Substitutions in a minibinder against acyl carrier protein

The target is acyl carrier protein from Eubacteriales.

Target sequence: MKEYEIIREIINLCPGNHTRDTFIEEAELPDDADLEAYVREKFKNEAELKIERIDREDGSVVFDVMTAAIHQRYTFSEF

Starting binder: NNITIRPPTGGVVARFADKRVDRVAVIFLSLDGIFSVITRDPKYSLITFQEDFTEWDDALDRFFESVAEIEALN

Structure prediction before any mutation:
């Protein structure tokens, strides 16, 4: 099992507005967990779902989530 | 009392959790290079304290203020 600090950023889609609401979630997941599947489940009812994975140099993993109406980022940091 | 601080290269770079009062404070370094000092209070599940900084040292100062505020709850 691995412990993650998960940071969710809600990206404002309006031009010129750069504010972000940020939320903390903690999860304990299996060592071989499919992190993209974990994120995809949260958006299973959304149309036009696109997820891009970005691996950062510190070892954290970012999922950039886009739908027709939503842009959010999920960053997984192991603790 | 679990304080973790890492080199500020990305992701969660500082964390303090106090299970006695169920509080967590972190510094998060975004892809855009902004440090966010964030505190989660489970009694206010939709409300997090968040303050953003461009400088690591300023984020650290604010993070330790959050740690002190949490410790004062005991």
């Amino acid at each position: 099992m691995k412990e993650y600090e998960i940071i969710r950023e809600i990206i404002n889609l309006c031009p010129g507005n750069h504010t972000r609401d940020t939320f903390i979630e903690e999860a304990e997941l299996p060592d071989d967990a499919d992190l993209e599947a974990y994120v995809r489940e949260k958006f299973k009812n959304e149309a036009e779902l696109k997820i891009e994975r970005i691996d950062r140099e510190d070892g954290s993993v970012v999922f950039d989530v886009m739908t027709a109406a939503i842009h959010q980022r999920y960053t997984f940091s192991e603790f | 009392n679990n304080i973790t601080i890492r080199p500020p290269t990305g992701g969660v770079v500082a964390r303090f959790a106090d299970k006695r009062v169920d509080r967590v404070a972190v510094i998060f370094l975004s892809l855009d290079g902004i440090f966010s000092v964030i505190t989660r209070d489970p009694k206010y599940s939709l409300i997090t304290f968040q303050e953003d900084f461009t400088e690591w040292d300023d984020a650290l100062d604010r993070f330790f203020e959050s740690v002190a505020e949490i410790e004062a709850l005991n």

All structures and outcomes here are computed, so effects on binding are plausible predictions rather than measurements.

The first design makes T9W, R15M and Q50H in the binder. Thr9 grazes the target, Arg15 forms salt bridges with target Glu5 and Glu26, and Gln50 hydrogen bonds to target Thr22. It ranks worse, so the start remains the running best. Met15 still lies against target Phe79 but cannot pair with the glutamates, and His50 loses the hydrogen bonds; either loss could matter.

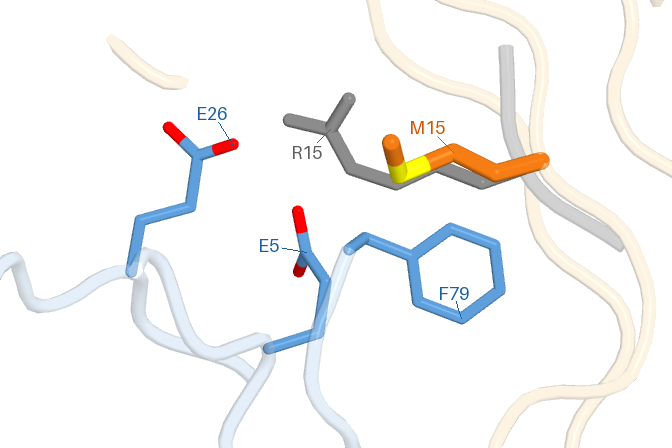
R15M, with the old side chain gray, the new one orange, and target Glu5, Glu26 and Phe79 blue. Here and below, any dashes link polar atoms that lie close in one sampled model; only those that persist from model to model count as bonds in the text.

Next come F28Q, L29T and D32L. Phe28 rests on target Ile7, Glu9 and Thr75, Leu29 has a backbone hydrogen bond to target Arg56, and Asp32 pairs with target Arg20 and Arg73. This ranks far worse, with no reliable placement on the target. Removing both an aromatic contact and a complementary charge is probably too costly.

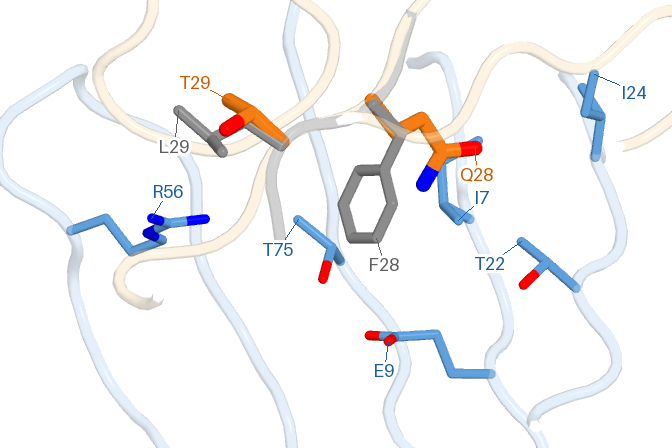
F28Q and L29T overlaid on the earlier pose, near target Ile7, Glu9, Arg56 and Thr75.

A17R, L31D and I38H replace an alanine without a steady partner, a loop leucine touching target Arg56, Val62 and Arg73, and a strand isoleucine on target Thr22 and Ile24. The modelled interface improves, making this the running best. Arg17 pairs with target Glu3, Asp31 pairs with target Arg20 and Arg73, and His38 hydrogen bonds to target Thr22. Better charge matching may outweigh the lost backbone bonds from binder Leu29 and Ser30, and Asp31's closeness to target Glu9.

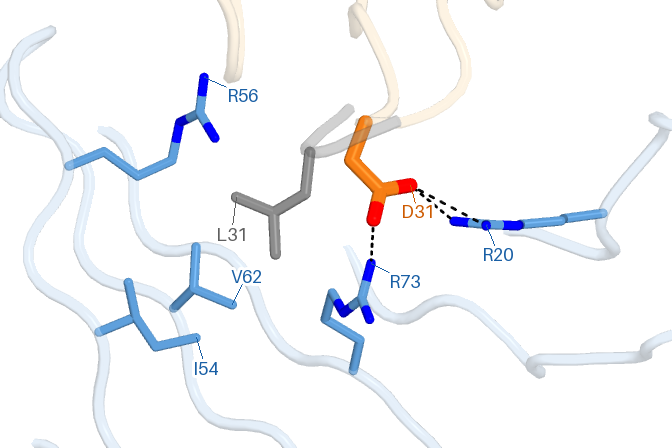
L31D beside target Arg20, Arg56, Val62 and Arg73.

On that background, R6Y, V12H and R15I alter residues gathered around target Phe79. Arg6 also bonds to the backbone of target Glu78, Val12 touches target Ile7 and Ser77, and Arg15 now pairs with target Glu3 and Glu5. The design ranks far worse and has no dependable docking, plausibly because both packing and charge pairing are disturbed.

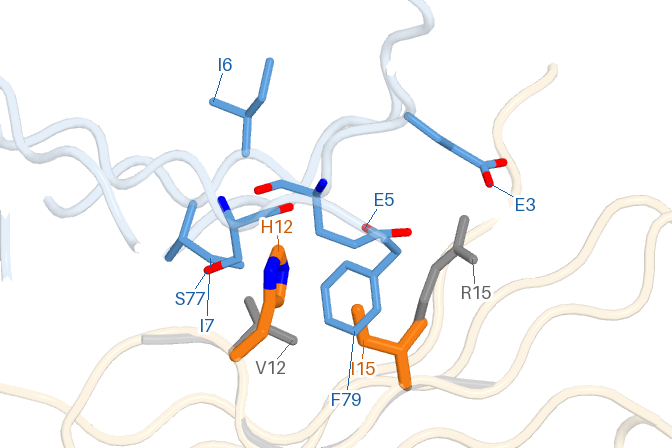
V12H and R15I overlaid on the earlier pose, near target Glu3, Glu5, Ile7 and Phe79.

G11L, R15K and D31L change a loop glycine skimming the target, the arginine at target Glu3 and Glu5, and the aspartate at target Arg20 and Arg73. The ranking is far worse and the binder's position uncertain. Lysine keeps the charge, but Leu31 cannot form salt bridges and Leu11 may crowd the loop.

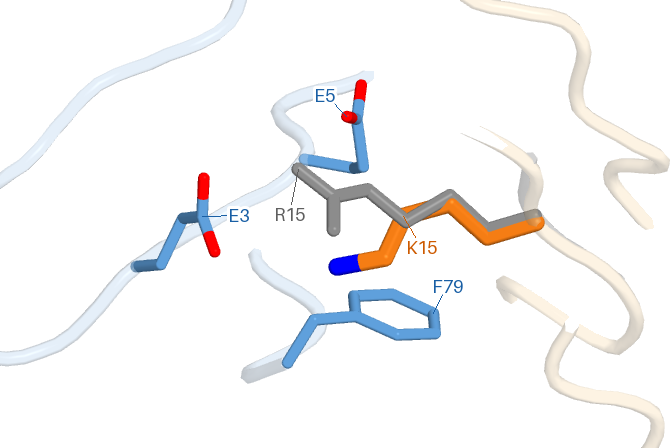
R15K overlaid on the earlier pose, near target Glu3, Glu5 and Phe79.

R6E, K19R and F28V involve Arg6 on target Phe79, Lys19 paired with target Glu3, and Phe28 on target Ile7. No convincing complex emerges, and the design ranks far worse. Valine probably covers too little of the ring's patch, while Glu6 adds negative charge near an acidic surface.

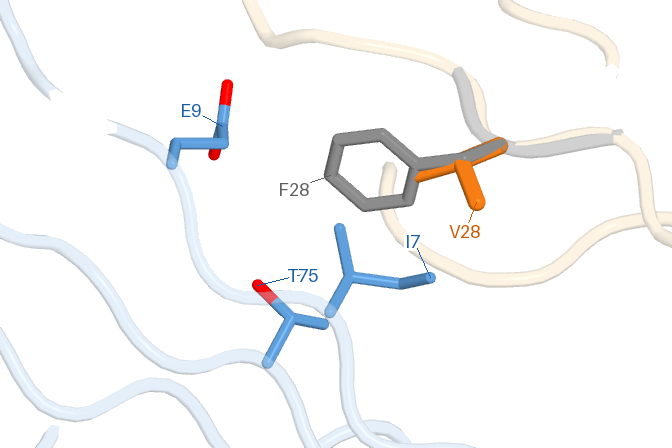
F28V overlaid on the earlier pose, near target Ile7, Glu9 and Thr75.

R6K, F28L and R40V revisit the residues on target Phe79 and Ile7, along with Arg40, which touches target Ile24 and pairs with target Glu26. This ranks far worse, without a trustworthy pose. The first two substitutions look conservative but alter shape, and Val40 gives up reach and charge, so any could contribute.

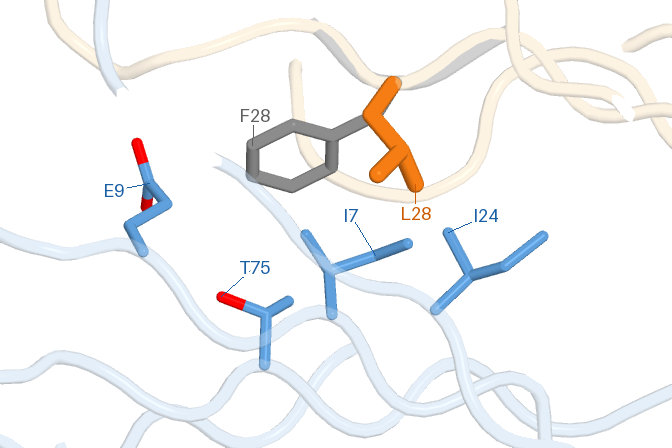
F28L overlaid on the earlier pose, near target Ile7, Glu9, Ile24 and Thr75.

With R6L, V12D and D32E, the old residues are Arg6 and Val12 on target Phe79 and Asp32 paired with target Arg20. The result ranks far worse, its arrangement unresolved. Asp12 is a likely culprit, since it would put a carboxylate between hydrophobic target side chains.

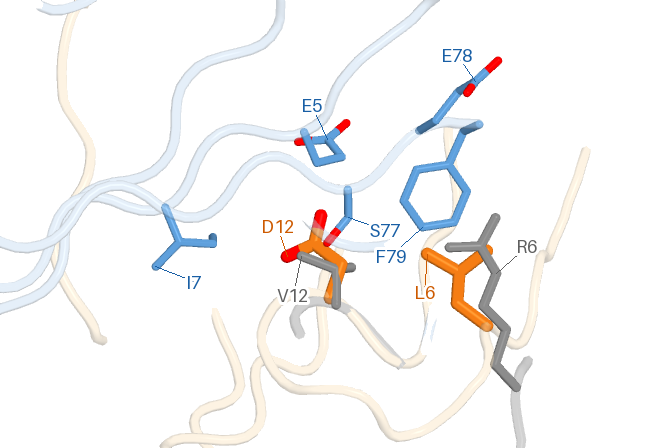
V12D and R6L overlaid on the earlier pose, near target Ile7, Ser77, Glu78 and Phe79.

R15P, D32A and T39W replace the arginine at target Glu3 and Glu5, the aspartate at target Arg20, and a threonine with no lasting contact. The design ranks far worse and cannot be placed with confidence. Besides the missing charges, proline lacks a backbone NH and may distort the binder's second strand.

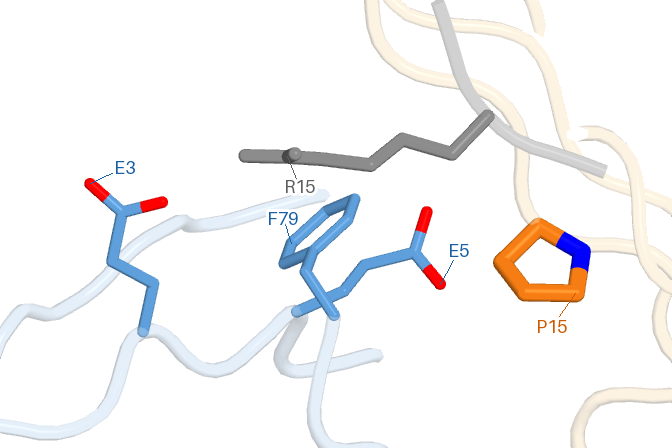
R15P beside target Glu3, Glu5 and Phe79.

R17E, D31E and H38I act on Arg17 at target Glu3, Asp31 at target Arg20 and Arg73, and His38 at target Thr22 and Ile24. The modelled interface deteriorates sharply. Glu31 finds salt bridges with target Arg56 and Arg73, and Ile38 touches target Thr22, but Glu17 has no steady partner. Binder Arg15 and Lys19 also release target Glu3, suggesting that the charge reversal unsettles this region.

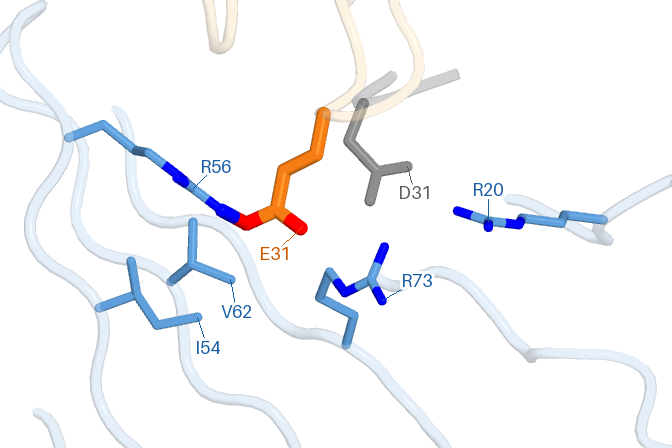
D31E beside target Arg20, Arg56 and Arg73.

In T9D, G11L and Q50W, the outgoing Thr9 has a backbone bond to target Arg56, Gly11 makes only glancing contact, and Gln50 bonds to target Arg20 and Thr22. It ranks far worse, with no credible docking. Bulk may be the problem, and tryptophan cannot reproduce the hydrogen bonding of glutamine's amide.

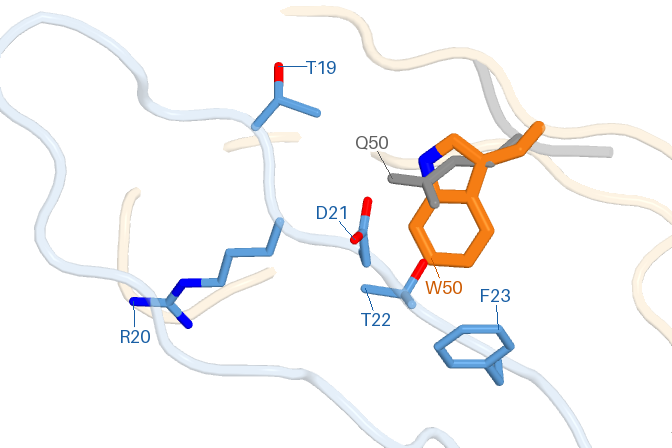
Q50W overlaid on the earlier pose, near target Arg20, Asp21 and Thr22.

R6Y, V26Y and I34F put rings in place of Arg6 at target Glu78 and Phe79, Val26 on target Glu5 and Ile24, and the unengaged Ile34. This ranks far worse, leaving the pose in doubt. Tyr26 might overfill valine's space, though there are no contacts to confirm it.

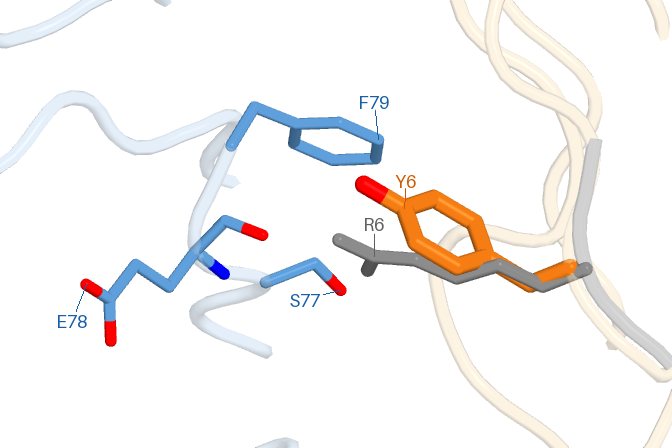
R6Y overlaid on the earlier pose, near target Ser77, Glu78 and Phe79.

G10Y, R15K and D52Q change two residues that only brush the target, plus the arginine at target Glu3 and Glu5. A large deterioration of the modelled interface follows. Tyr10 gains packing on target Arg56 and Val62, and Gln52 bonds to the backbone of target Arg20. However, Lys15 pairs only with target Glu5, and binder Arg6 leaves target Glu78 and Phe79 for Asp58. The new contacts apparently do not repay those displaced.

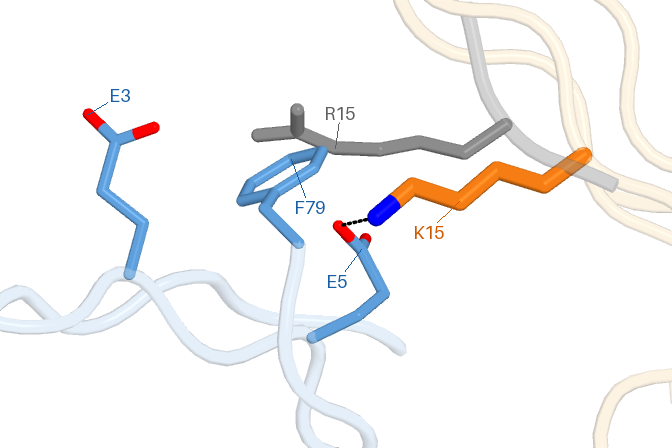
R15K beside target Glu3, Glu5 and Phe79.

R15L and F28W exchange that same arginine and the ring on target Ile7, Glu9 and Thr75. The pair ranks far worse and yields no reliable complex. Leucine cannot pair with acids, and tryptophan may be too large for the patch.

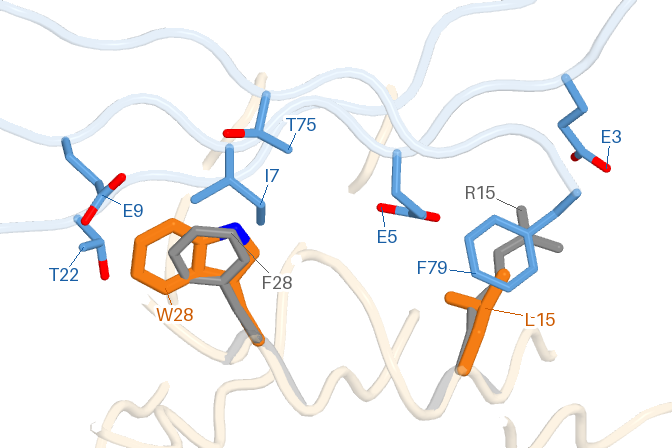
F28W and R15L overlaid on the earlier pose, near target Glu5, Ile7, Thr75 and Phe79.

T9N, K19E and R40Y replace Thr9 at target Arg56, Lys19 at target Glu3, and Arg40 at target Ile24 and Glu26. The design ranks better and becomes the running best. Tyr40 lies on target Ile24 and Glu5 and hydrogen bonds to the latter, while binder Arg17 switches to target Glu26. Asn9 and Glu19 contribute little contact, so tyrosine's combination of ring and hydroxyl is a plausible explanation, though it is not tested alone.

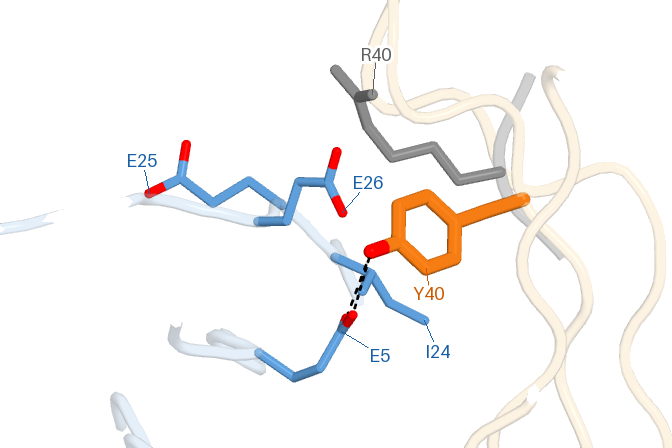
R40Y beside target Glu5, Ile24, Glu25 and Glu26.

R17E and E19K swap the charges of Arg17, paired with target Glu26, and Glu19, which has no steady partner. The modelled interface deteriorates greatly. Glu17 sits near the like charge of target Glu26, Lys19 finds no partner, and binder Thr4 and Arg6 lose target Phe79. Repulsion may be shifting the binder.

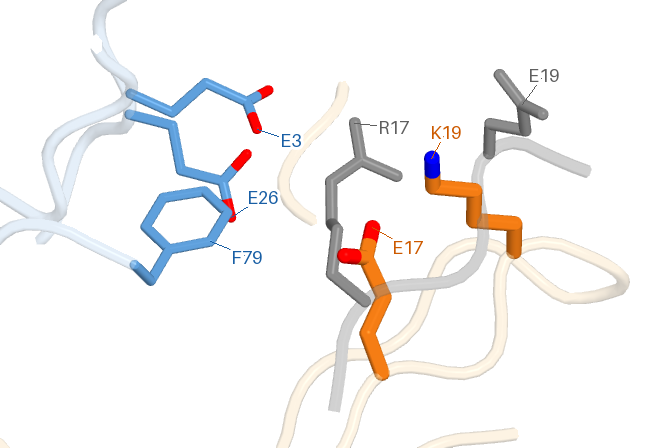
R17E and E19K beside target Glu3, Glu26 and Phe79.

R17D and D31S change the arginine at target Glu26 and the aspartate at target Arg20 and Arg73. This ranks far worse. Asp17 makes no lasting contact, Ser31 offers only a hydrogen bond to target Arg73, and packing on target Phe79 and Ile7 thins. Both loops probably lose useful charge pairing.

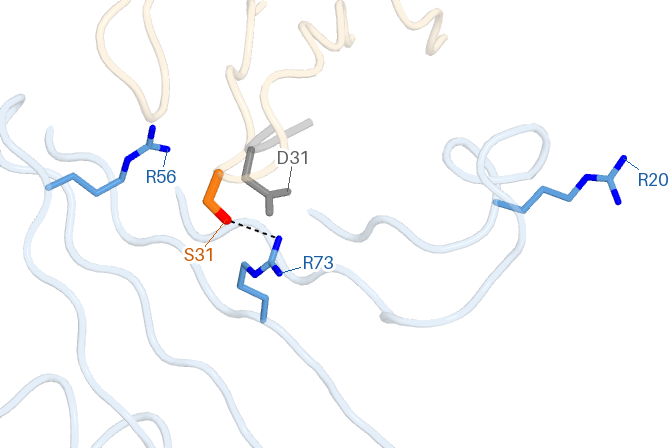
D31S beside target Arg20, Arg56 and Arg73.

E19K and H38I replace the unpartnered Glu19 and the histidine resting on target Thr22 and Ile24. The modelled interface improves, and both substitutions are kept. Lys19 regains its salt bridge to target Glu3, while Ile38 only grazes the surface and binder Val26 returns to target Ile24. The restored bridge may help, and since E19K is tolerated here, R17E looks the likelier fault in the earlier charge swap.

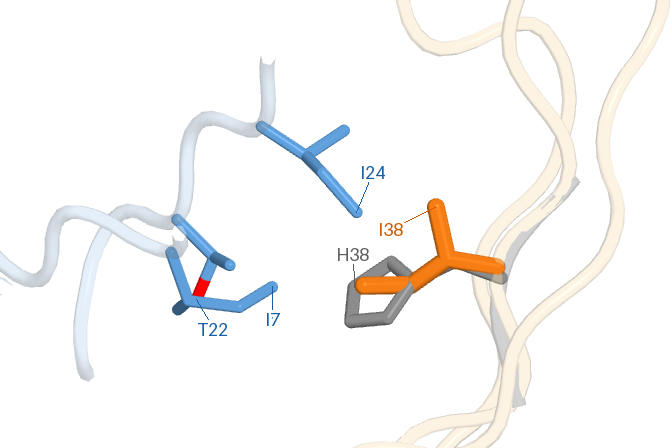
H38I beside target Ile7, Thr22 and Ile24.

That design is the overall best, ranking far better than the start with a confidently predicted interface. Its net substitutions are T9N, A17R, L31D and R40Y.

Final binder: NNITIRPPNGGVVARFRDKRVDRVAVIFLSDDGIFSVITYDPKYSLITFQEDFTEWDDALDRFFESVAEIEALN

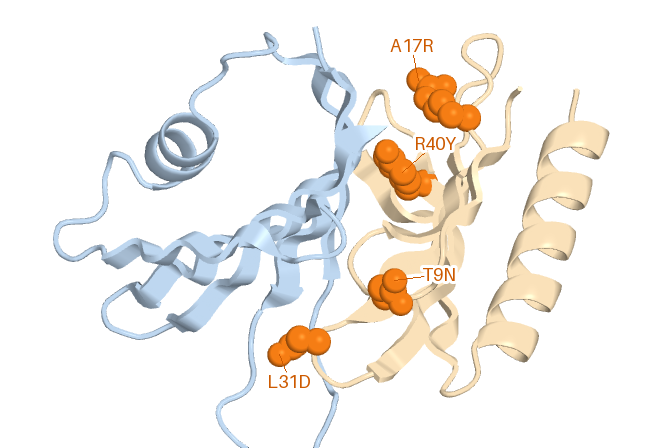
The final complex, with the target pale blue, the binder pale orange, and side chains that differ from the start as orange spheres.

The predictions favor a binder that matches charges on either side of a packed center. Binder Arg15, Arg17 and Lys19 supply positive charge to target Glu3, Glu5 and Glu26, while binder Asp31 and Asp32 meet the basic patch of target Arg20 and Arg73. For packing, they favor Phe28 on target Ile7, compact Val12 and the long Arg6 on target Phe79, and Val26 and Tyr40 across target Glu5 and Ile24.

They disfavor acids at binder position 17, loss of the aspartates at 31 and 32, and added bulk at Gly10 or Gly11. Every design replacing binder Arg6, Val12, Arg15 or Phe28 also ranks lower, even with similar side chains. Because substitutions always come in groups, these preferences are inferred from recurring patterns rather than established one position at a time.